The surface covered by this minibinder lay on a short chain dehydrogenase from Actinomycetes. It was made mostly of helices, with some adjoining loops, and it mixed nonpolar side chains with polar and charged ones. Every structure and every change in binding described here was computed by a model, and none was measured.

The target sequence was: MGLMAAVLIAGADEDAEIARRLVLAGHTVRFAPLDGASAESLDSLDVLVNIGGAAEETFEGAVESAARVLQTYLPLLQRSAVVVNVSGPRDSPSAAAVNIVTVQYAKAFPRMRINAVEQDAGAIVRMAQVGQDGPTGGYFDATGAPLW

The 66-residue binder started as: MSYAEKLILFMEQSAKARAKKYGGEPEKFAEEYLKNLDKNFTEEDMKKAGLTEEQIKEFKDVIKKR

This is the structural model for those sequences.
């Protein structure tokens, strides 16, 4: 929604497609590894794209990976930040894990917009740009339609 | 450690993170959050997320022991 937002993409952005679209929309985009090694060089963030749970095959692994990214970058997030948690395959254990992390953090940080989105660059980019009156605690498919 | 115990640790961590970010007392806030966990993270939330009935039962059993 804002003309220029500071966006961090944590994890692997295939062909840098998410980043490319966000830069074209006028945002500043940086990448970070999932272990948080580059967090110390950042001032503050308006948007976090969290890819930490999407590749994990187990429920427990996906919770740990998605939560680790959030906990690492949470101190840098603006009070009304937007978080997009990229989900694994629909109906998978990792999708359930990402959904749990999303719901829990959305309740914990009600000023933020924190949503789970299927792994599609267009849908991720759109949800990364939701305004403060947009959805939170939701789960969205590749077309941007709510799954609940 | 069981999946349910790991999930409770995650929720404790998220509550502490909220308190730290907003200038609260992490340990006190997390303790209160966990006492009210059935209201803060409902069975409906768990079903929507995709947890099985067996997973939900295990989670509730672990909470009762607290």
């Amino acid at each position: 929604m804002g003309l220029m937002a500071a966006v961090l993409i944590a994890g692997a952005d295939e062909d840098a497609e998410i980043a490319r679209r966000l830069v074209l929309a006028g945002h500043t985009v940086r990448f970070a590894p999932l272990d948080g090694a580059s967090a110390e060089s950042l001032d503050s963030l308006d948007v976090l794209v969290n890819i930490g749970g999407a590749a994990e095959e187990t429920f427990e692994g996906a919770v740990e990976s998605a939560a680790r990214v959030l906990q690492t970058y949470l101190p840098l997030l603006q009070r009304s930040a937007v978080v997009v948690n990229v989900s694994g395959p629909r109906d998978s254990p990792s999708a359930a894990a990402v959904n749990i992390v999303t719901v829990q953090y959305a309740k914990a940080f009600p000023r933020m917009r924190i949503n789970a989105v299927e792994q599609d660059a267009g849908a991720i980019v759109r949800m990364a740009q939701v305004g403060q009156d947009g959805p939170t605690g939701g789960y969205f498919d590749a077309t941007g339609a709510p799954l609940w | 450690m069981s999946y349910a115990e790991k999930l409770i640790l995650f929720m404790e961590q998220s509550a502490k993170a909220r308190a730290k970010k907003y200038g609260g007392e992490p340990e006190k806030f997390a303790e209160e959050y966990l006492k009210n966990l059935d209201k803060n993270f409902t069975e409906e939330d768990m079903k929507k997320a995709g947890l099985t009935e067996e997973q939900i039962k295990e989670f509730k059993d672990v909470i009762k022991k607290r």

Each candidate was made by applying a few replacements to the best design so far, the incumbent. At the outset that was the starting design, which the model could not place on the target with confidence.

K21R, Y33R and K48S, in the binder's first, second and third helices respectively, gave a worse prediction than the incumbent. They kept a positive charge at 21, traded an aromatic ring for a charge at 33 and removed a charge at 48. Neither design had a reliable placement, so no contacts could explain the difference.

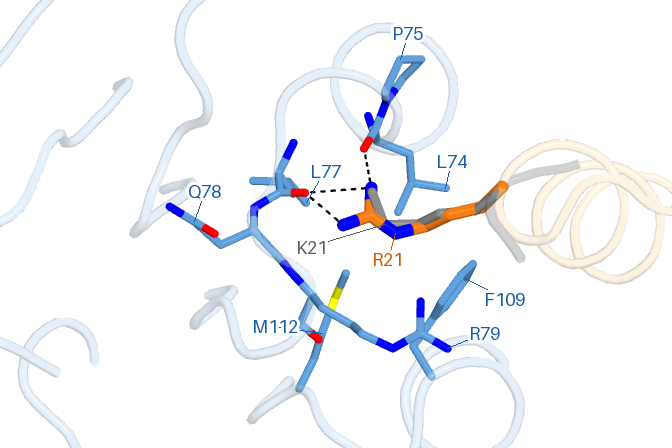
K21R near target L74, P75, L77 and R79, with the old side chain in gray, the new one in orange and the target's residues in blue. The close-ups each come from a single predicted structure, whose polar contacts are dashed; the text follows the consensus of the predictions, so the two can differ.

The sequence containing Y3W and K48M was predicted to bind more loosely. Tryptophan enlarged a ring near the start of the first helix, and methionine offered roughly lysine's reach without its charge. The binder's position remained uncertain.

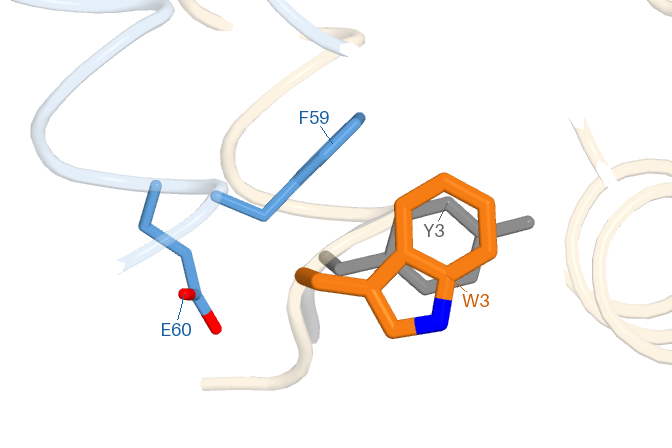
Y3W with target F59 and E60.

Against the incumbent, Y33S, N40E and K48I were expected to leave a poorer binder. The second helix lost a ring, the following loop gained an acid and the third helix became greasier, but no trustworthy interface emerged.

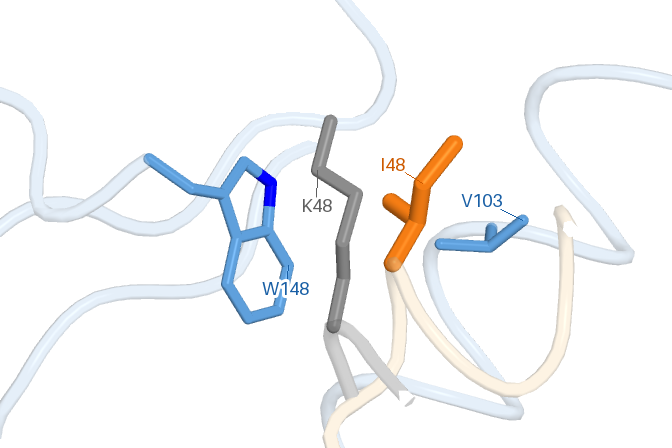
K48I beside target V103 and W148.

K21Q, A49E and G50V also came out worse in the prediction. They removed a positive charge from the first helix, added a negative one to the third and put valine in the loop beyond it. Valine permits fewer backbone shapes than glycine, though without a credible complex any such cost was guesswork.

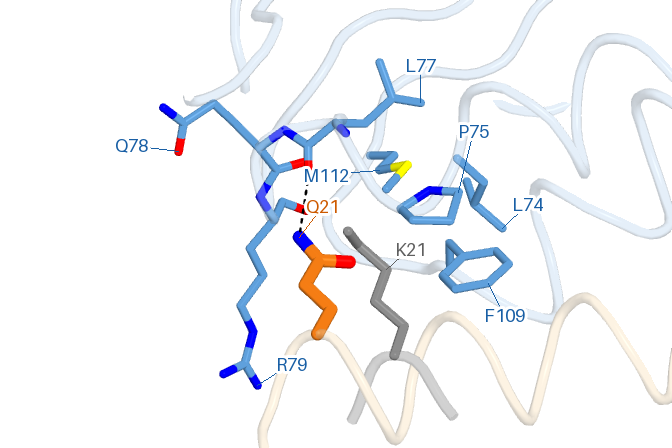
K21Q with target L74, P75, L77, Q78 and R79.

A candidate carrying A17F and L51F was modelled as binding less tightly. It added aromatic bulk to the first helix and to the loop after the third, and the model still could not settle where it sat.

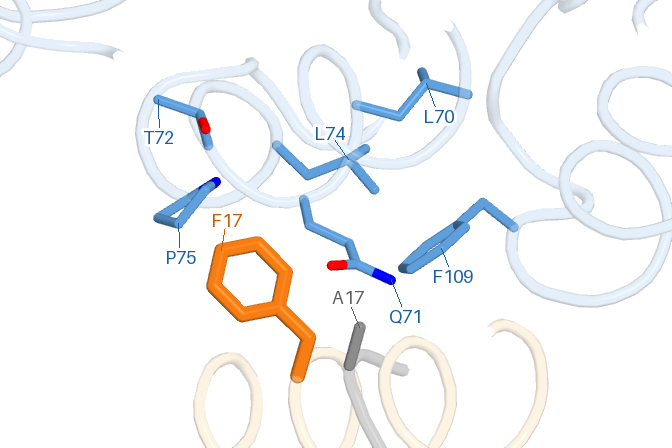
A17F near target L70, Q71, L74, P75 and F109.

K48I, A49T and L51Q made for a weaker predicted binder than the incumbent. Two side chains branched close to the backbone, a shape helices tend to disfavor, entered the third helix, and a loop leucine turned polar. Again there were no dependable contacts to interpret.

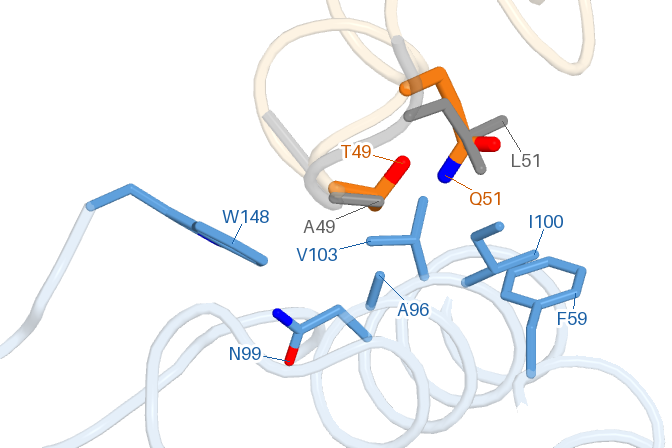
A49T and L51Q among target F59, A96, N99, I100 and V103.

For F10Y with K48A, the computed verdict was worse. The pair added a hydroxyl to a ring in the first helix and trimmed the lysine in the third to a methyl group, leaving the binding mode unresolved.

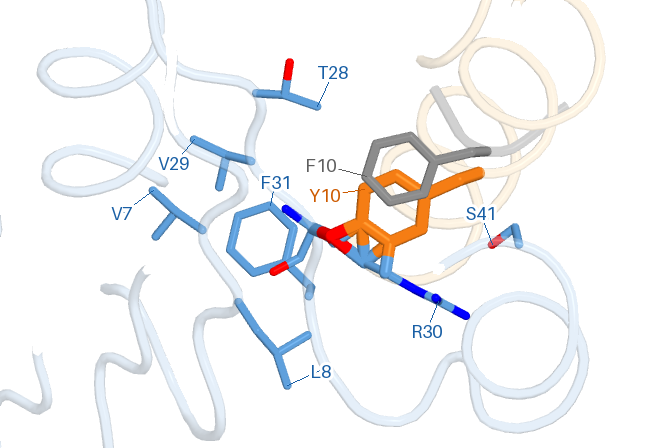
F10Y with target V7, L8, V29, R30 and F31, the old binder laid onto the new pose.

The sequence with Y22R and K48Q was predicted to hold the target more loosely. In effect it moved a positive charge from the third helix to the first, at the expense of a ring. It too lacked a convincing placement.

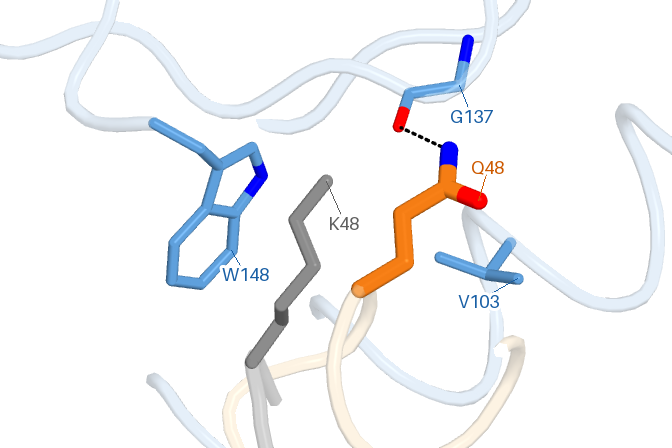
K48Q with target V103, G137 and W148.

Relative to the incumbent, S14A and L51E were expected to weaken binding. The first helix lost a small hydroxyl and the loop leucine became an acid. With no clear complex to inspect, the starting design stayed on as incumbent.

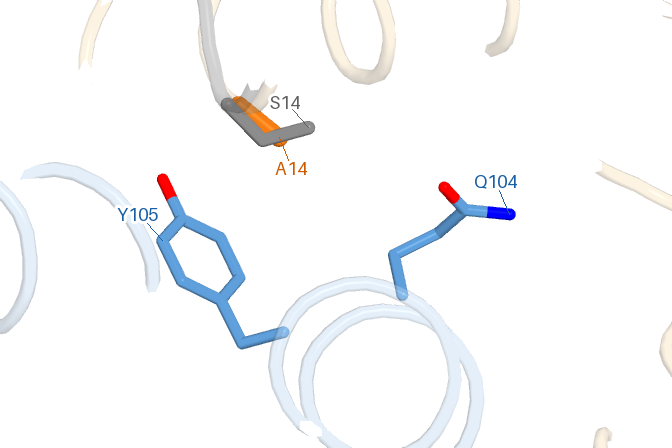
S14A beside target Q104 and Y105.

F10Y, S14T and Y33F together gave a far better prediction, and this candidate became the incumbent. The binder now had a well-defined position, with its first helix lying along the target. Its Y10 rested against target E64, A67, R68 and Q71, while its T14 met target L74, P75, Y105 and F109. Binder F33, in the second helix, made no consistent contact with the target.

Tyrosine plausibly suited its partly polar surroundings, and threonine's extra methyl group may have filled the more hydrophobic spot better than serine. No single replacement could take the credit, however, and F10Y had already appeared in a losing candidate alongside K48A.

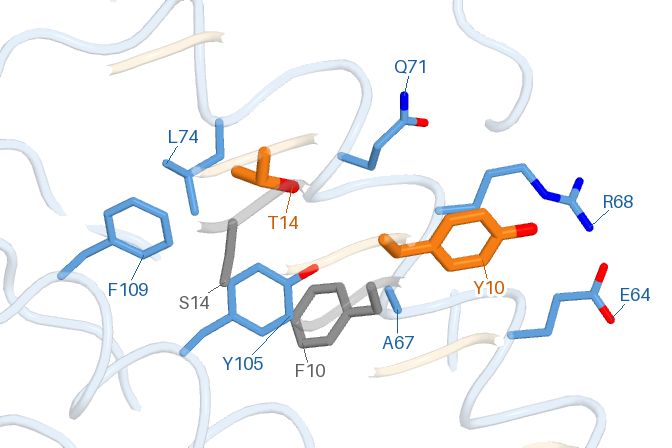
F10Y and S14T with target E64, A67, R68, Q71, L74, Y105 and F109, the old binder laid onto the new pose.

The candidate containing L7Q, R18S and Y22D, all in the first helix, was predicted to bind more loosely than this new incumbent. Binder L7 had only brushed target V63, A67, V101 and Y105, whereas glutamine leaned on V63 and hydrogen bonded to target Q104. The other two positions lost ground. Binder R18 had hydrogen bonded to the backbone of target L74 and L77 and lain against L74, P75 and F109, which serine could scarcely reach. Binder Y22 had bonded to the backbone of target L77 and R79 and rested on R79, while aspartate held no lasting contact.

Binder K21 and M46 picked up contacts, and binder N40 lost a backbone hydrogen bond to target K107. Shortening two long side chains at the same end of the helix probably cost more than the gains returned.

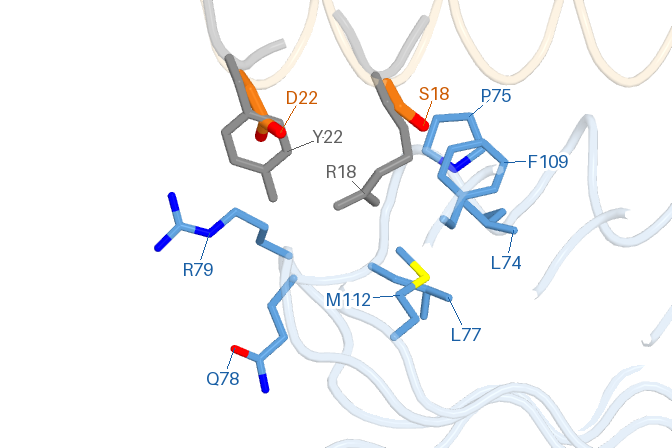
R18S and Y22D with target L74, P75, L77, R79 and F109.

Against the incumbent, Y3M and R18L left predicted binding about unchanged, and they were not kept. Binder M3 touched the same target residues as the tyrosine had: F59, E60 and V63. Binder L18 gave up arginine's hydrogen bonds but nestled against target P75, F109 and M112. Smaller shifts ran both ways, with binder Y10 gaining a hydrogen bond to target E64 and binder T14 losing touch with target P75. The tie suggested that nonpolar contact at 18 could make up for the missing bonds, although the other changes may have helped.

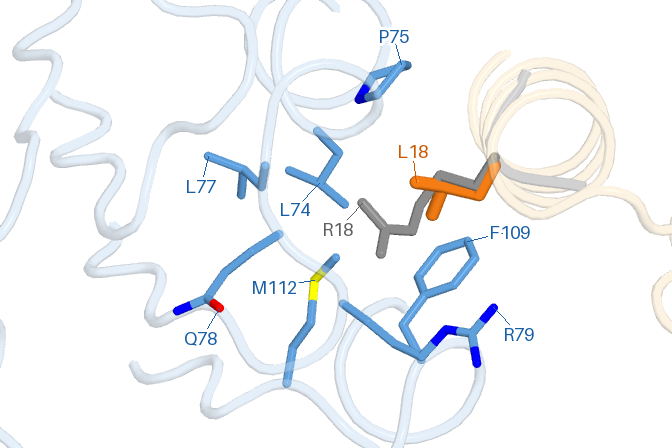
R18L with target L74, P75, L77, F109 and M112.

M11Y with K21F, both in the first helix, was computed to be worse. Binder Y11 kept methionine's contacts with target Q104 and Y105, reached A108 and added a backbone hydrogen bond to Y105. Binder F21 lay against target L76 but could not reproduce lysine's hydrogen bonds to the backbone of P75 and L76. Despite small gains at binder L7 and Y10, the binder's Y3, K6 and R18 each lost some contact. Either the missing hydrogen bond donor at 21 or a slight displacement by the larger rings could have been responsible.

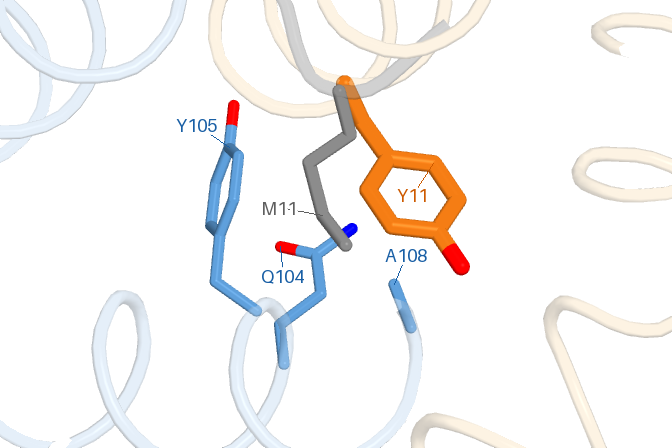
M11Y with target Q104, Y105 and A108.

The sequence containing Y3F, T14V and F41W was predicted to bind far more loosely. The binder shifted on the target. Its F3 retained target F59 but let go of E60 and V63, and its V14 left target L74, P75 and F109 to sit against Q104 and Y105. In the loop, binder W41 added target V103 to the existing contact with Q104. Binder K6 switched its salt bridge from target E64 to E60, and binder Y10 moved from E64 to V63.

Valine is nearly the size of threonine, and phenylalanine nearly that of tyrosine, so the lost hydroxyls may have mattered. Equally, the bulkier tryptophan may have pushed the binder out of register.

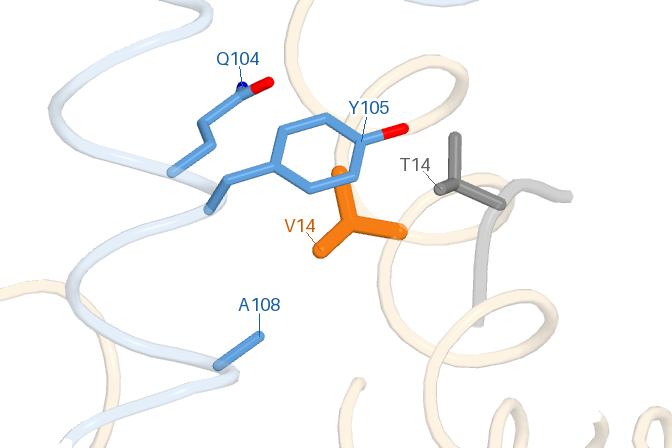
T14V with target Q104, Y105 and A108, the old binder laid onto the new pose.

Compared with the incumbent, M11K, F41V and K48H were expected to leave a much poorer binder. The model could no longer place it reliably. In the incumbent, M11 had lain against target Q104 and Y105, F41 against Q104 and K48 against W148. A charge at 11 and a smaller side chain at 41 could each have undermined the fit around target Q104, but their effects could not be separated from that of the histidine.

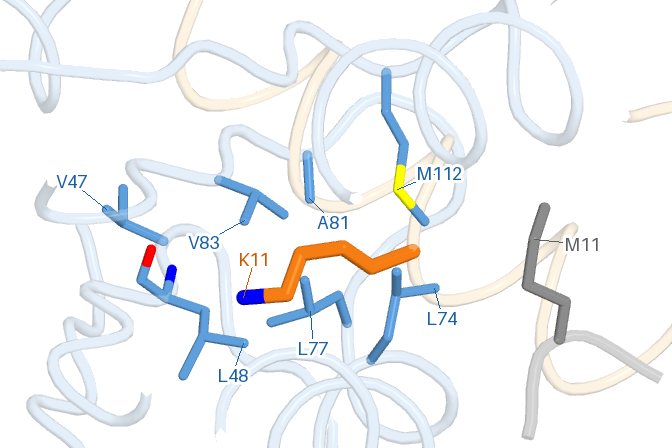
M11K with target V47, L48, L74, L77 and M112, the variant laid onto the earlier design's pose.

R18D with K48L produced a far worse prediction. Here too the defined binding mode dissolved. Aspartate is short and negative, a poor match for the target backbone carbonyls and nonpolar side chains that binder R18 had engaged. That reading fitted the tie seen with leucine at 18 and the loss seen with serine, though replacing binder K48, the partner of target W148, may also have contributed.

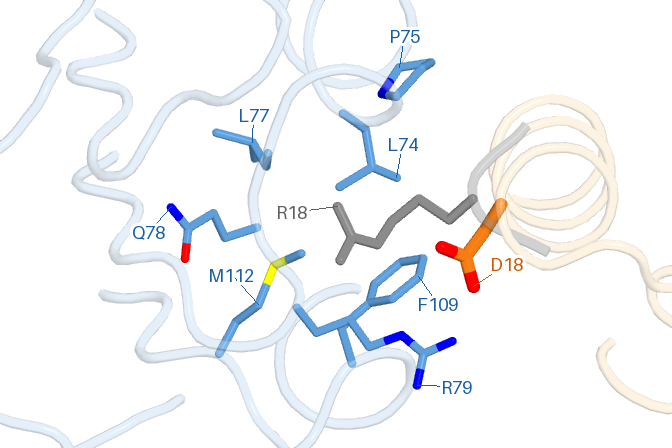
R18D with target L74, P75, L77, R79 and F109.

The candidate with Y22F and P26D was predicted to bind more tightly, and it became the incumbent. Binder F22 gave up tyrosine's hydrogen bonds to the target backbone but lay against both Q78 and R79. In the binder's second helix, P26 had made no sustained contact, whereas D26 formed salt bridges with target R79 and R111 and rested against R111. Binder L7 also settled onto target V63 and V101, and binder A15 onto F109, while binder Y10 lost its contact with target E64 and binder K21 its bond to L76.

An acid facing a pair of arginines was an appealing explanation, although the two replacements were never tried separately. Placement seemed to matter, since the earlier aspartate at 22 had found no steady partner.

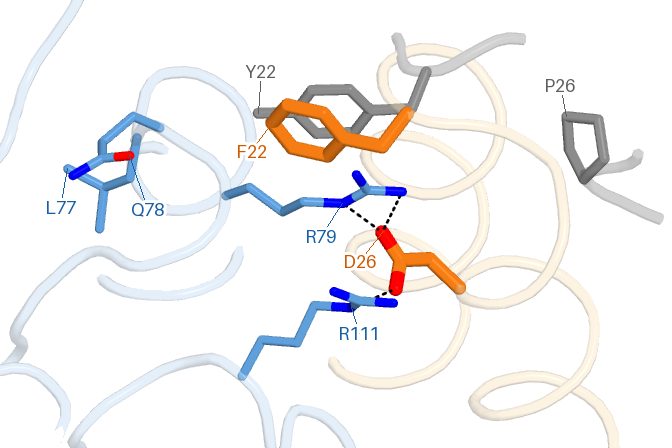
Y22F and P26D with target L77, Q78, R79 and R111.

This design was the best overall, with a confidently modelled interface and far better predicted binding than the start. It carried F10Y, S14T, Y22F, P26D and Y33F, and its sequence was: MSYAEKLILYMEQTAKARAKKFGGEDEKFAEEFLKNLDKNFTEEDMKKAGLTEEQIKEFKDVIKKR

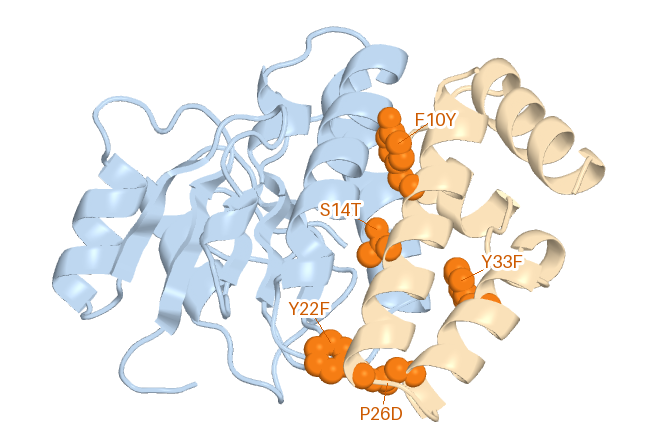
The final complex, with the target in pale blue, the binder in pale orange and the side chains that differ from the start as orange spheres.

The predictions favored a binder whose first helix carried much of the interface. At one end, tyrosine or methionine at binder position 3 covered target F59, E60 and V63, with binder K6 pairing with target E64 and binder L7 meeting V63 and V101. In the middle, the preferred set was tyrosine at 10 against target A67, R68 and Q71, methionine at 11 against Q104 and Y105, and threonine at 14 against L74 and F109. Farther along, the target's L74 to R79 stretch suited arginine, or perhaps leucine, at binder position 18, a hydrogen bond donor at 21 and a ring at 22. An acid at 26 complemented target R79 and R111.

The rest of the binder supplied mostly nonpolar support. Its F29 and F33 shared target A108, its F41, M46, A49 and L51 gathered around target I100, its K48 lay on target W148, and its D45 formed a salt bridge with target K107.

The predictions went against candidates with short polar or acidic residues at binder position 18, lysine or tyrosine at 11, valine at 14, or any of the replacements tried at 21, 41, 48 and 51. Each of these came bundled with other changes, and several were tried only before the binder had a defined position, so the case against any one of them remained tentative.